The target is the polyhydroxyalkanoic acid system protein from Myxococcota.

Target sequence: MKTHKIPHDLDLDLAKLAARKAAEAYGERFAEYNYKANWVRDDRVELSFEVMGKRLDGAMTVKPRQLDLELDVPFMFRPFQSKAISLIEREALSWIEKARKGELS

Starting nanobody, numbered sequentially along the chain: QLQLQESGPGLVKPSETLSLTCTVSGGSSSEAVYISGWIRQPPGKGLEWIGHISNSGSTYFNPSLENRVTISVDTSKNQFSLKLSSVTAADTAVYYCARLEAIDIRDLFRFYRGQGTLVTVSS

A model of the two together, with the target as the first chain:
């Protein structure tokens, strides 16, 4: 599992709220992939998806100055790894911007 | 968007080779990374991944099936195919062709699946 770091300038409590809102918002969007978000700590969520009969697992940890994204990409999906990381980073930056603007609700 | 349609025999004798073709139609203007492949659902069971081939030609197969599976592409016909050799009754299932594309715009990925075709392995 490879860790990718996404910097943020939010207060830690605001960053945690943004992560909660993001995880909640994707529940409907990704329901067809058996998306699950399990908060194992107040600063860490474990995520899973099911695609083509295979599970993809990940996690996000909210730190004071960065989000740590972990993805466990099965080798059969290796061609998508760079793209998946790029898209997830773009979504995370979008949520950081929403939080910065006070638009989380 | 893309449409996928399976074709091929619905009945295959034990020990023979199951052969299916997926025809891909509809517009795609993609420099995107994609894979094209096959999944199946045996009666009363969940979905099982069989294998796929990427747009760069790399192949990936379910380890439990890999010695019996061939997936090939005919780009000139917008088709890809499955051959599963030495079939038994355990290979009776609904077979789906599928395509997963990575895109930039609104979705992380787009997943396309055919309607499915039942293949029965029987004498």
């Amino acid at each position: 599992m490879k860790t990718h770091k996404i910097p943020h300038d939010l207060d830690l409590d605001l960053a945690k709220l943004a992560a909660r809102k993001a995880a909640e918002a994707y529940g409907e969007r990704f329901a067809e992939y058996n998306y699950k978000a399990n908060w194992v700590r107040d600063d860490r969520v474990e995520l899973s998806f099911e695609v083509m009969g295979k599970r993809l697992d990940g996690a996000m940890t909210v730190k004071p100055r960065q989000l740590d994204l972990e993805l466990d990409v099965p080798f059969m999906f290796r061609p998508f790894q760079s793209k998946a990381i790029s898209l997830i980073e773009r979504e995370a930056l979008s949520w950081i911007e929403k939080a910065r603007k006070g638009e989380l609700s | 968007q893309l449409q996928l349609q399976e074709s091929g025999p619905g009945l295959v004798k034990p020990s023979e080779t199951l052969s299916l073709t997926c025809t891909v139609s509809g517009g795609s203007s993609s420099e995107a990374v994609y894979i094209s492949g096959w999944i199946r659902q045996p009666p009363g069971k969940g979905l099982e991944w069989i294998g796929h081939i990427s747009n760069s030609g790399s192949t990936y197969f379910n380890p439990s099936l890999e010695n019996r599976v061939t997936i090939s592409v005919d780009t000139s016909k917008n088709q890809f195919s499955l051959k599963l050799s030495s079939v038994t009754a355990a290979d009776t299932a609904v077979y789906y062709c599928a395509r997963l594309e990575a895109i930039d715009i609104r979705d992380l990925f787009r997943f396309y699946r055919g309607q499915g075709t039942l293949v029965t392995v029987s004498s």

All structures and binding outcomes here are computed, not measured.

## L100M

Q: The binder's CDR3 residue L100 rests against target V51, F77 and F80. What does L100M do?

A: Predicted affinity holds steady, so the starting design remains the incumbent, the best design so far. Methionine meets the same residues, suggesting that either side chain suits this hydrophobic patch.

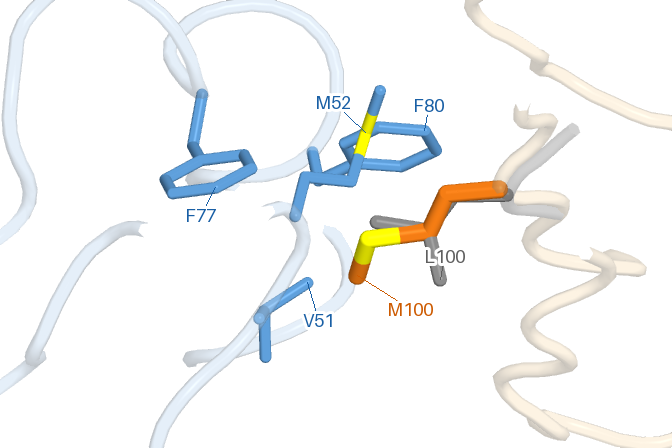
L100M beside target V51, M52, F77 and F80, with the old side chain gray, the new one orange and target residues blue. These views use one predicted model apiece and draw its polar contacts as dashes; the text goes by what most predictions agree on, which may be fewer bonds.

## Y34F

Q: In CDR1, Y34 only grazes target F80. What happens when Y34F removes its hydroxyl?

A: The prediction is level with the incumbent. Phenylalanine also just brushes F80, and the hydroxyl appears to contribute little.

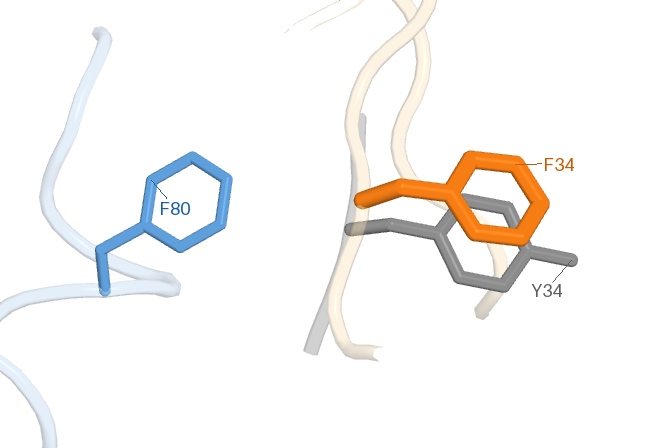
Y34F with target F80.

## Y34M

Q: What if Y34M replaces the whole ring, which lies at the fringe of target F80?

A: This is computed to be neutral too. Contact remains marginal, so the interface probably does not depend on an aromatic residue here.

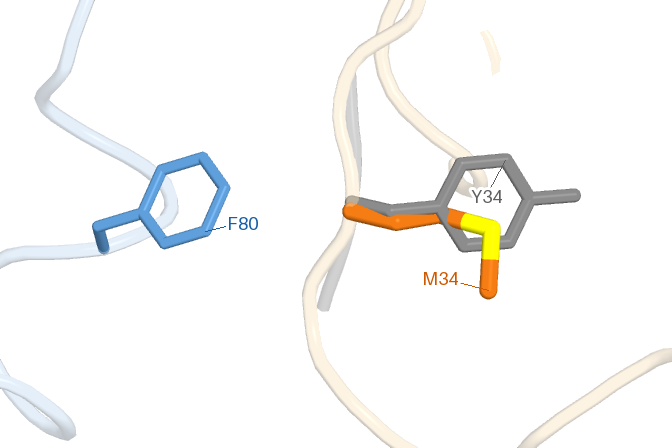
Y34M with target F80.

## F61Y

Q: CDR2 residue F61 has no lasting contact with the target. How does F61Y fare?

A: It ties with the incumbent in the prediction. Tyrosine finds no partner either, and the neighboring binder residue Y60 loses contact with target P79 at no evident cost.

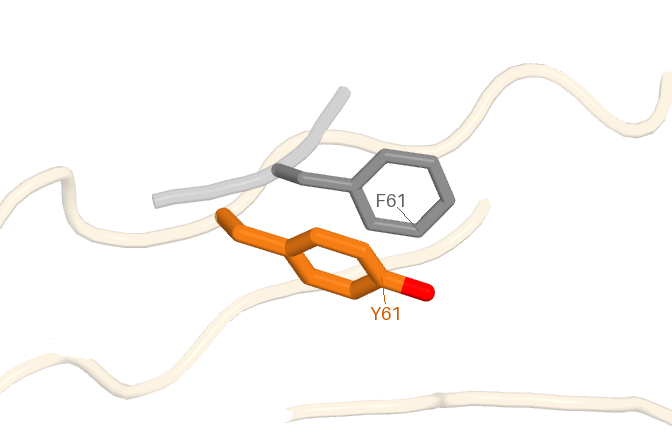
F61Y, with no target residue near enough to draw.

## D107S

Q: D107 in CDR3 forms a salt bridge with target R29. What follows when D107S removes the charge?

A: Predicted affinity is about the same. Serine only skims target R29 and F30. The lost bridge may be worth little because water competes for its charged groups.

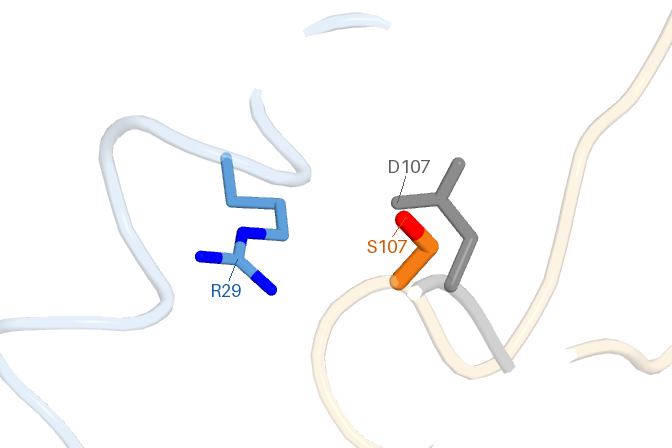
D107S with target R29.

## Y60L

Q: The CDR2 residue Y60 lies against target F75, M76 and P79. What is the effect of Y60L?

A: The variant comes out even in the prediction, and tyrosine stays. Leucine keeps F75 and M76 but loses P79, while binder F111 picks up target V51. The hydrophobic contact seems sufficient overall.

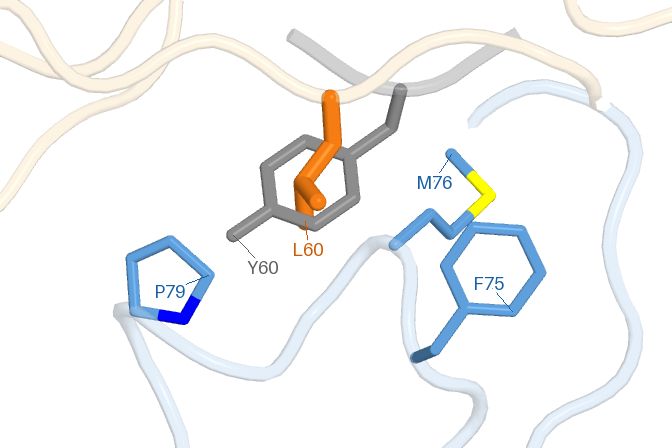
Y60L with target F75, M76 and P79.

## A102E

Q: The small CDR3 residue A102 touches target F80 and K83. How does the longer, acidic side chain of A102E compare?

A: Computed stability is essentially unchanged. Glutamate touches the same residues without forming a salt bridge to K83, so its charge apparently adds no advantage.

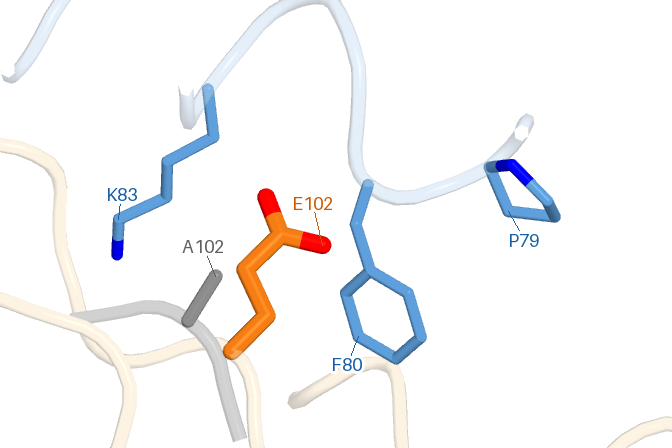
A102E with target P79, F80 and K83.

## I35V

Q: I35 in CDR1 sits against target M52, F77 and F80. What happens when I35V trims it by one carbon?

A: Predicted affinity rises, and this variant becomes the incumbent. Valine keeps M52 and F80 but gives up F77. Binder H52 now reaches target M52, while binder R106 loses a backbone hydrogen bond with target R29. The smaller side chain may let neighboring residues settle more comfortably onto the target.

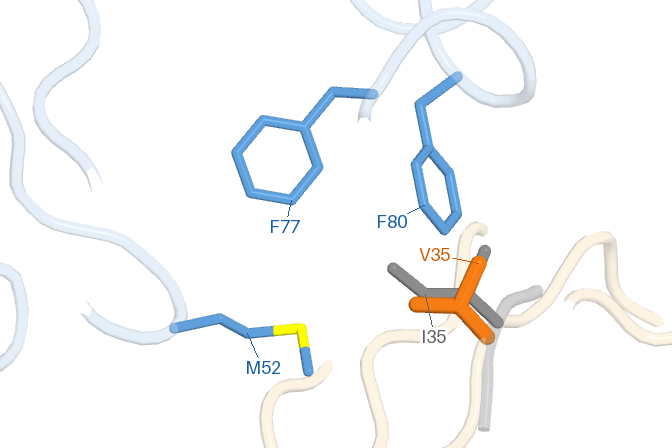
I35V with target M52, F77 and F80.

## D104G

Q: D104 in CDR3 makes a salt bridge with target K83. What does removing its side chain through D104G do?

A: The prediction barely moves, and the incumbent stands. Glycine has no persistent target contact, so this salt bridge also looks dispensable.

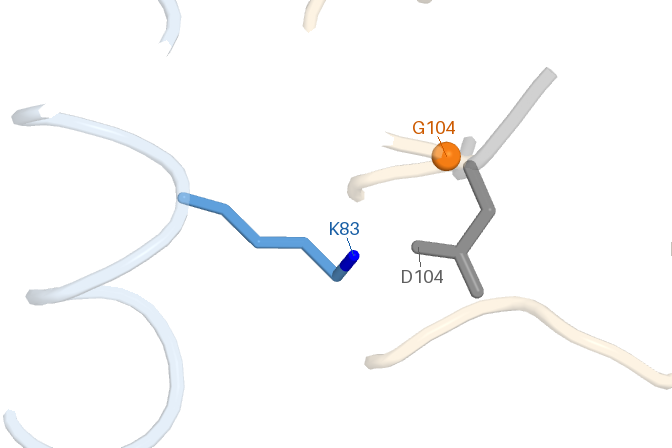
D104G with target K83.

## Y60I

Q: Binder Y60 still contacts target F75, M76 and P79. Where does Y60I land?

A: It comes out behind in the prediction. Isoleucine retains F75 and M76 but misses P79, and binder H52 parts from target M52. Leucine also misses P79 without penalty, so isoleucine's branching near the backbone may fit less well. However, Y60L lacks I35V, which clouds that comparison.

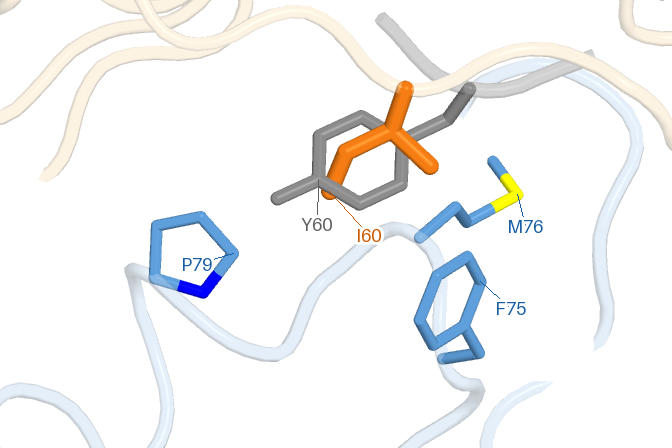
Y60I with target F75, M76 and P79.

## Y60M

Q: Y60M puts a flexible chain in place of the ring that meets target F75, M76 and P79. What is the result?

A: The change is computed to be unfavorable. Methionine holds F75 and P79 but not M76. Binder V33 also loses target P79, and binder H52 loses target M52. A flexible chain may support the surrounding packing less well than the ring.

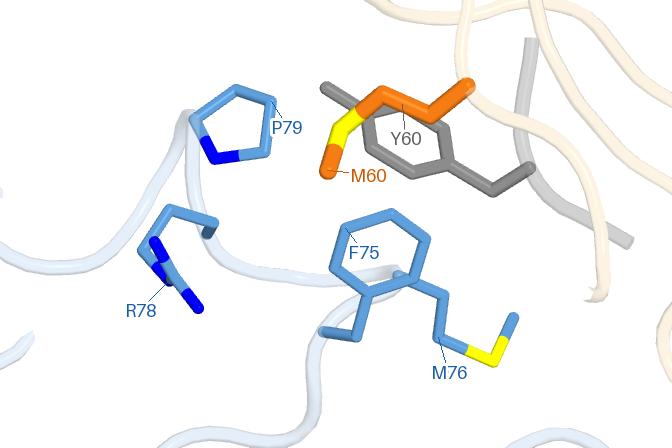
Y60M with target F75, M76, R78 and P79.

## A102M

Q: Binder A102 touches target F80 and K83. What happens with the long, nonpolar side chain of A102M?

A: It is predicted to stabilize the complex and joins I35V in the incumbent. Methionine keeps those contacts and extends to A84 and L87 on the target helix.

The binder shifts its position. Its E31 and I103 gain backbone hydrogen bonds with target K83, its V35 takes over target P79 from V33, and its framework residues I39 and W49 leave target M52. Since glutamate here is neutral in the starting design, nonpolar reach probably matters more than size alone, though the rearrangement may contribute.

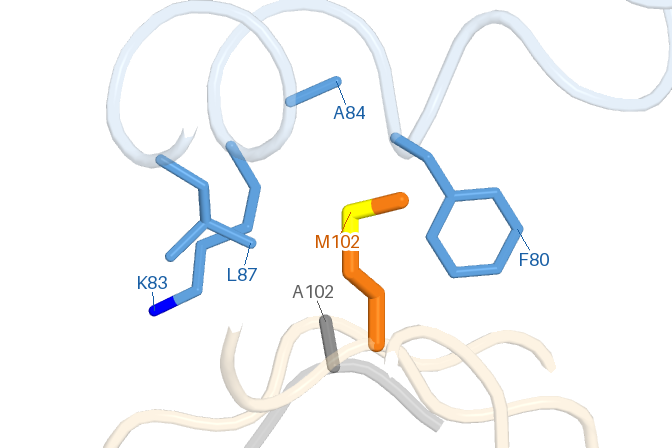
A102M with target F80, K83, A84 and L87.

## Y60N

Q: In the shifted complex, binder Y60 leans on target F75 and P79. How does the small, polar replacement Y60N do?

A: Predicted affinity falls, so tyrosine is kept. Asparagine scarcely reaches either residue, although binder P63 gains contact with F75. It is probably too short and polar to cover this hydrophobic surface.

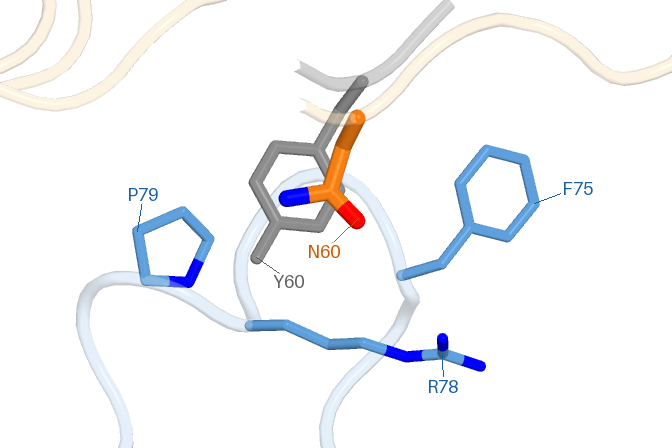
Y60N with target F75, R78 and P79.

## F61M

Q: Binder F61 now has a glancing contact with target F75. What does F61M bring?

A: The variant is neither ahead nor behind in the prediction. Methionine's contact is just as faint, consistent with a position at the edge of the interface.

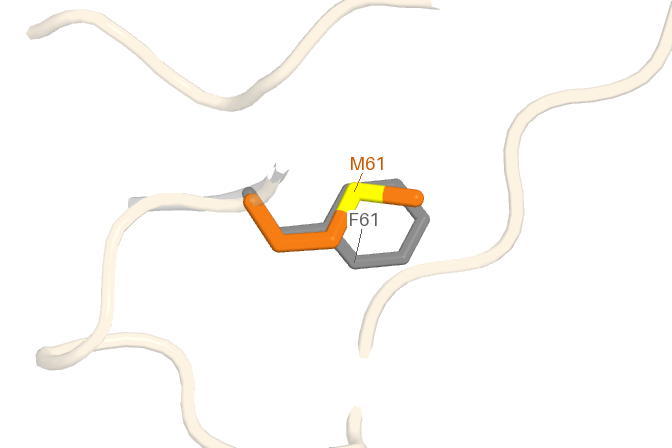
F61M, with no target residue close enough to show.

## R106E

Q: R106 in CDR3 now only brushes target R29. What happens when R106E reverses its charge?

A: The variant comes out ahead in the prediction and becomes the incumbent, retaining I35V/A102M. Glutamate makes no lasting target contact, so direct contacts do not explain the gain. Relief of repulsion between the two arginines is one possibility.

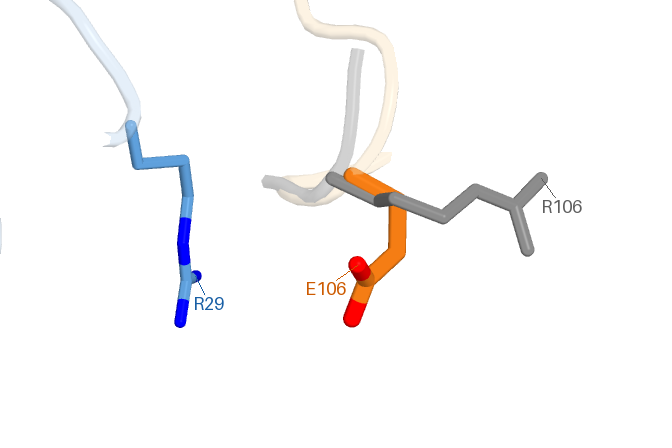
R106E with target R29.

## I103L

Q: CDR3 residue I103 has a backbone hydrogen bond with target K83. How does I103L compare?

A: Predicted affinity stays level, and isoleucine is retained. Leucine preserves the bond, which presumably depends little on the shape of the side chain.

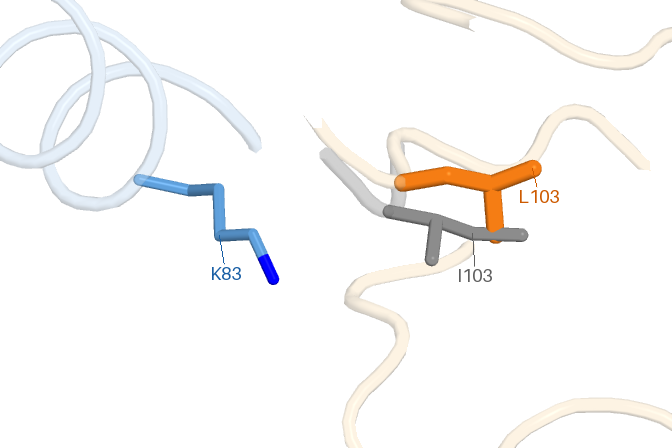
I103L with target K83.

## What this target wants from a binder

The best design overall carries I35V/A102M/R106E. It comes out far ahead of the start in the prediction, with moderate confidence in the modelled interface.

Final sequence: QLQLQESGPGLVKPSETLSLTCTVSGGSSSEAVYVSGWIRQPPGKGLEWIGHISNSGSTYFNPSLENRVTISVDTSKNQFSLKLSSVTAADTAVYYCARLEMIDIEDLFRFYRGQGTLVTVSS

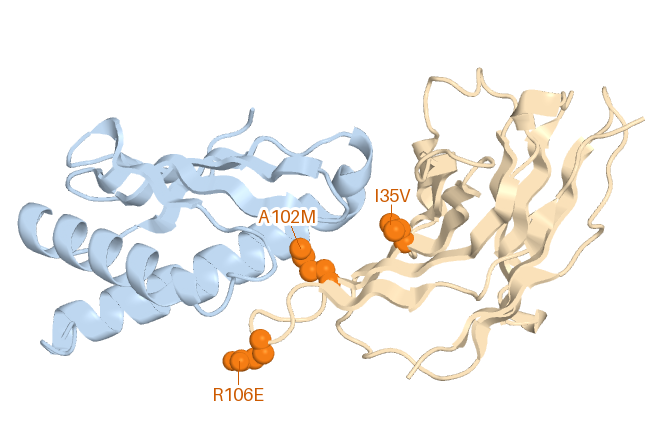
The final complex, with the target pale blue, the binder pale orange and the side chains changed by I35V/A102M/R106E as orange spheres.

The predictions favor hydrophobic coverage centered on target F80, which binder V33, V35, L100, M102 and F109 surround. Compact valine does better than isoleucine at binder position 35, while position 102 benefits from a long, nonpolar side chain reaching target A84 and L87. Leucine and methionine serve equally at position 100 in the starting design.

Hydrogen bonds involving the backbone link binder H52 to target M76, binder E31 and I103 to target K83, and binder F109 to target Y33, though no variant isolates their value. The salt bridges of binder D104 and D107 can each be removed at no clear predicted cost. Glutamate is favored over arginine at binder position 106, near target R29, and positions 34, 61 and 103 tolerate the changes tried.

At binder position 60, the predictions favor keeping tyrosine against target F75, R78 and P79. Leucine matches it in the starting design, but isoleucine, methionine and asparagine are each predicted to destabilize later complexes and are the changes to avoid.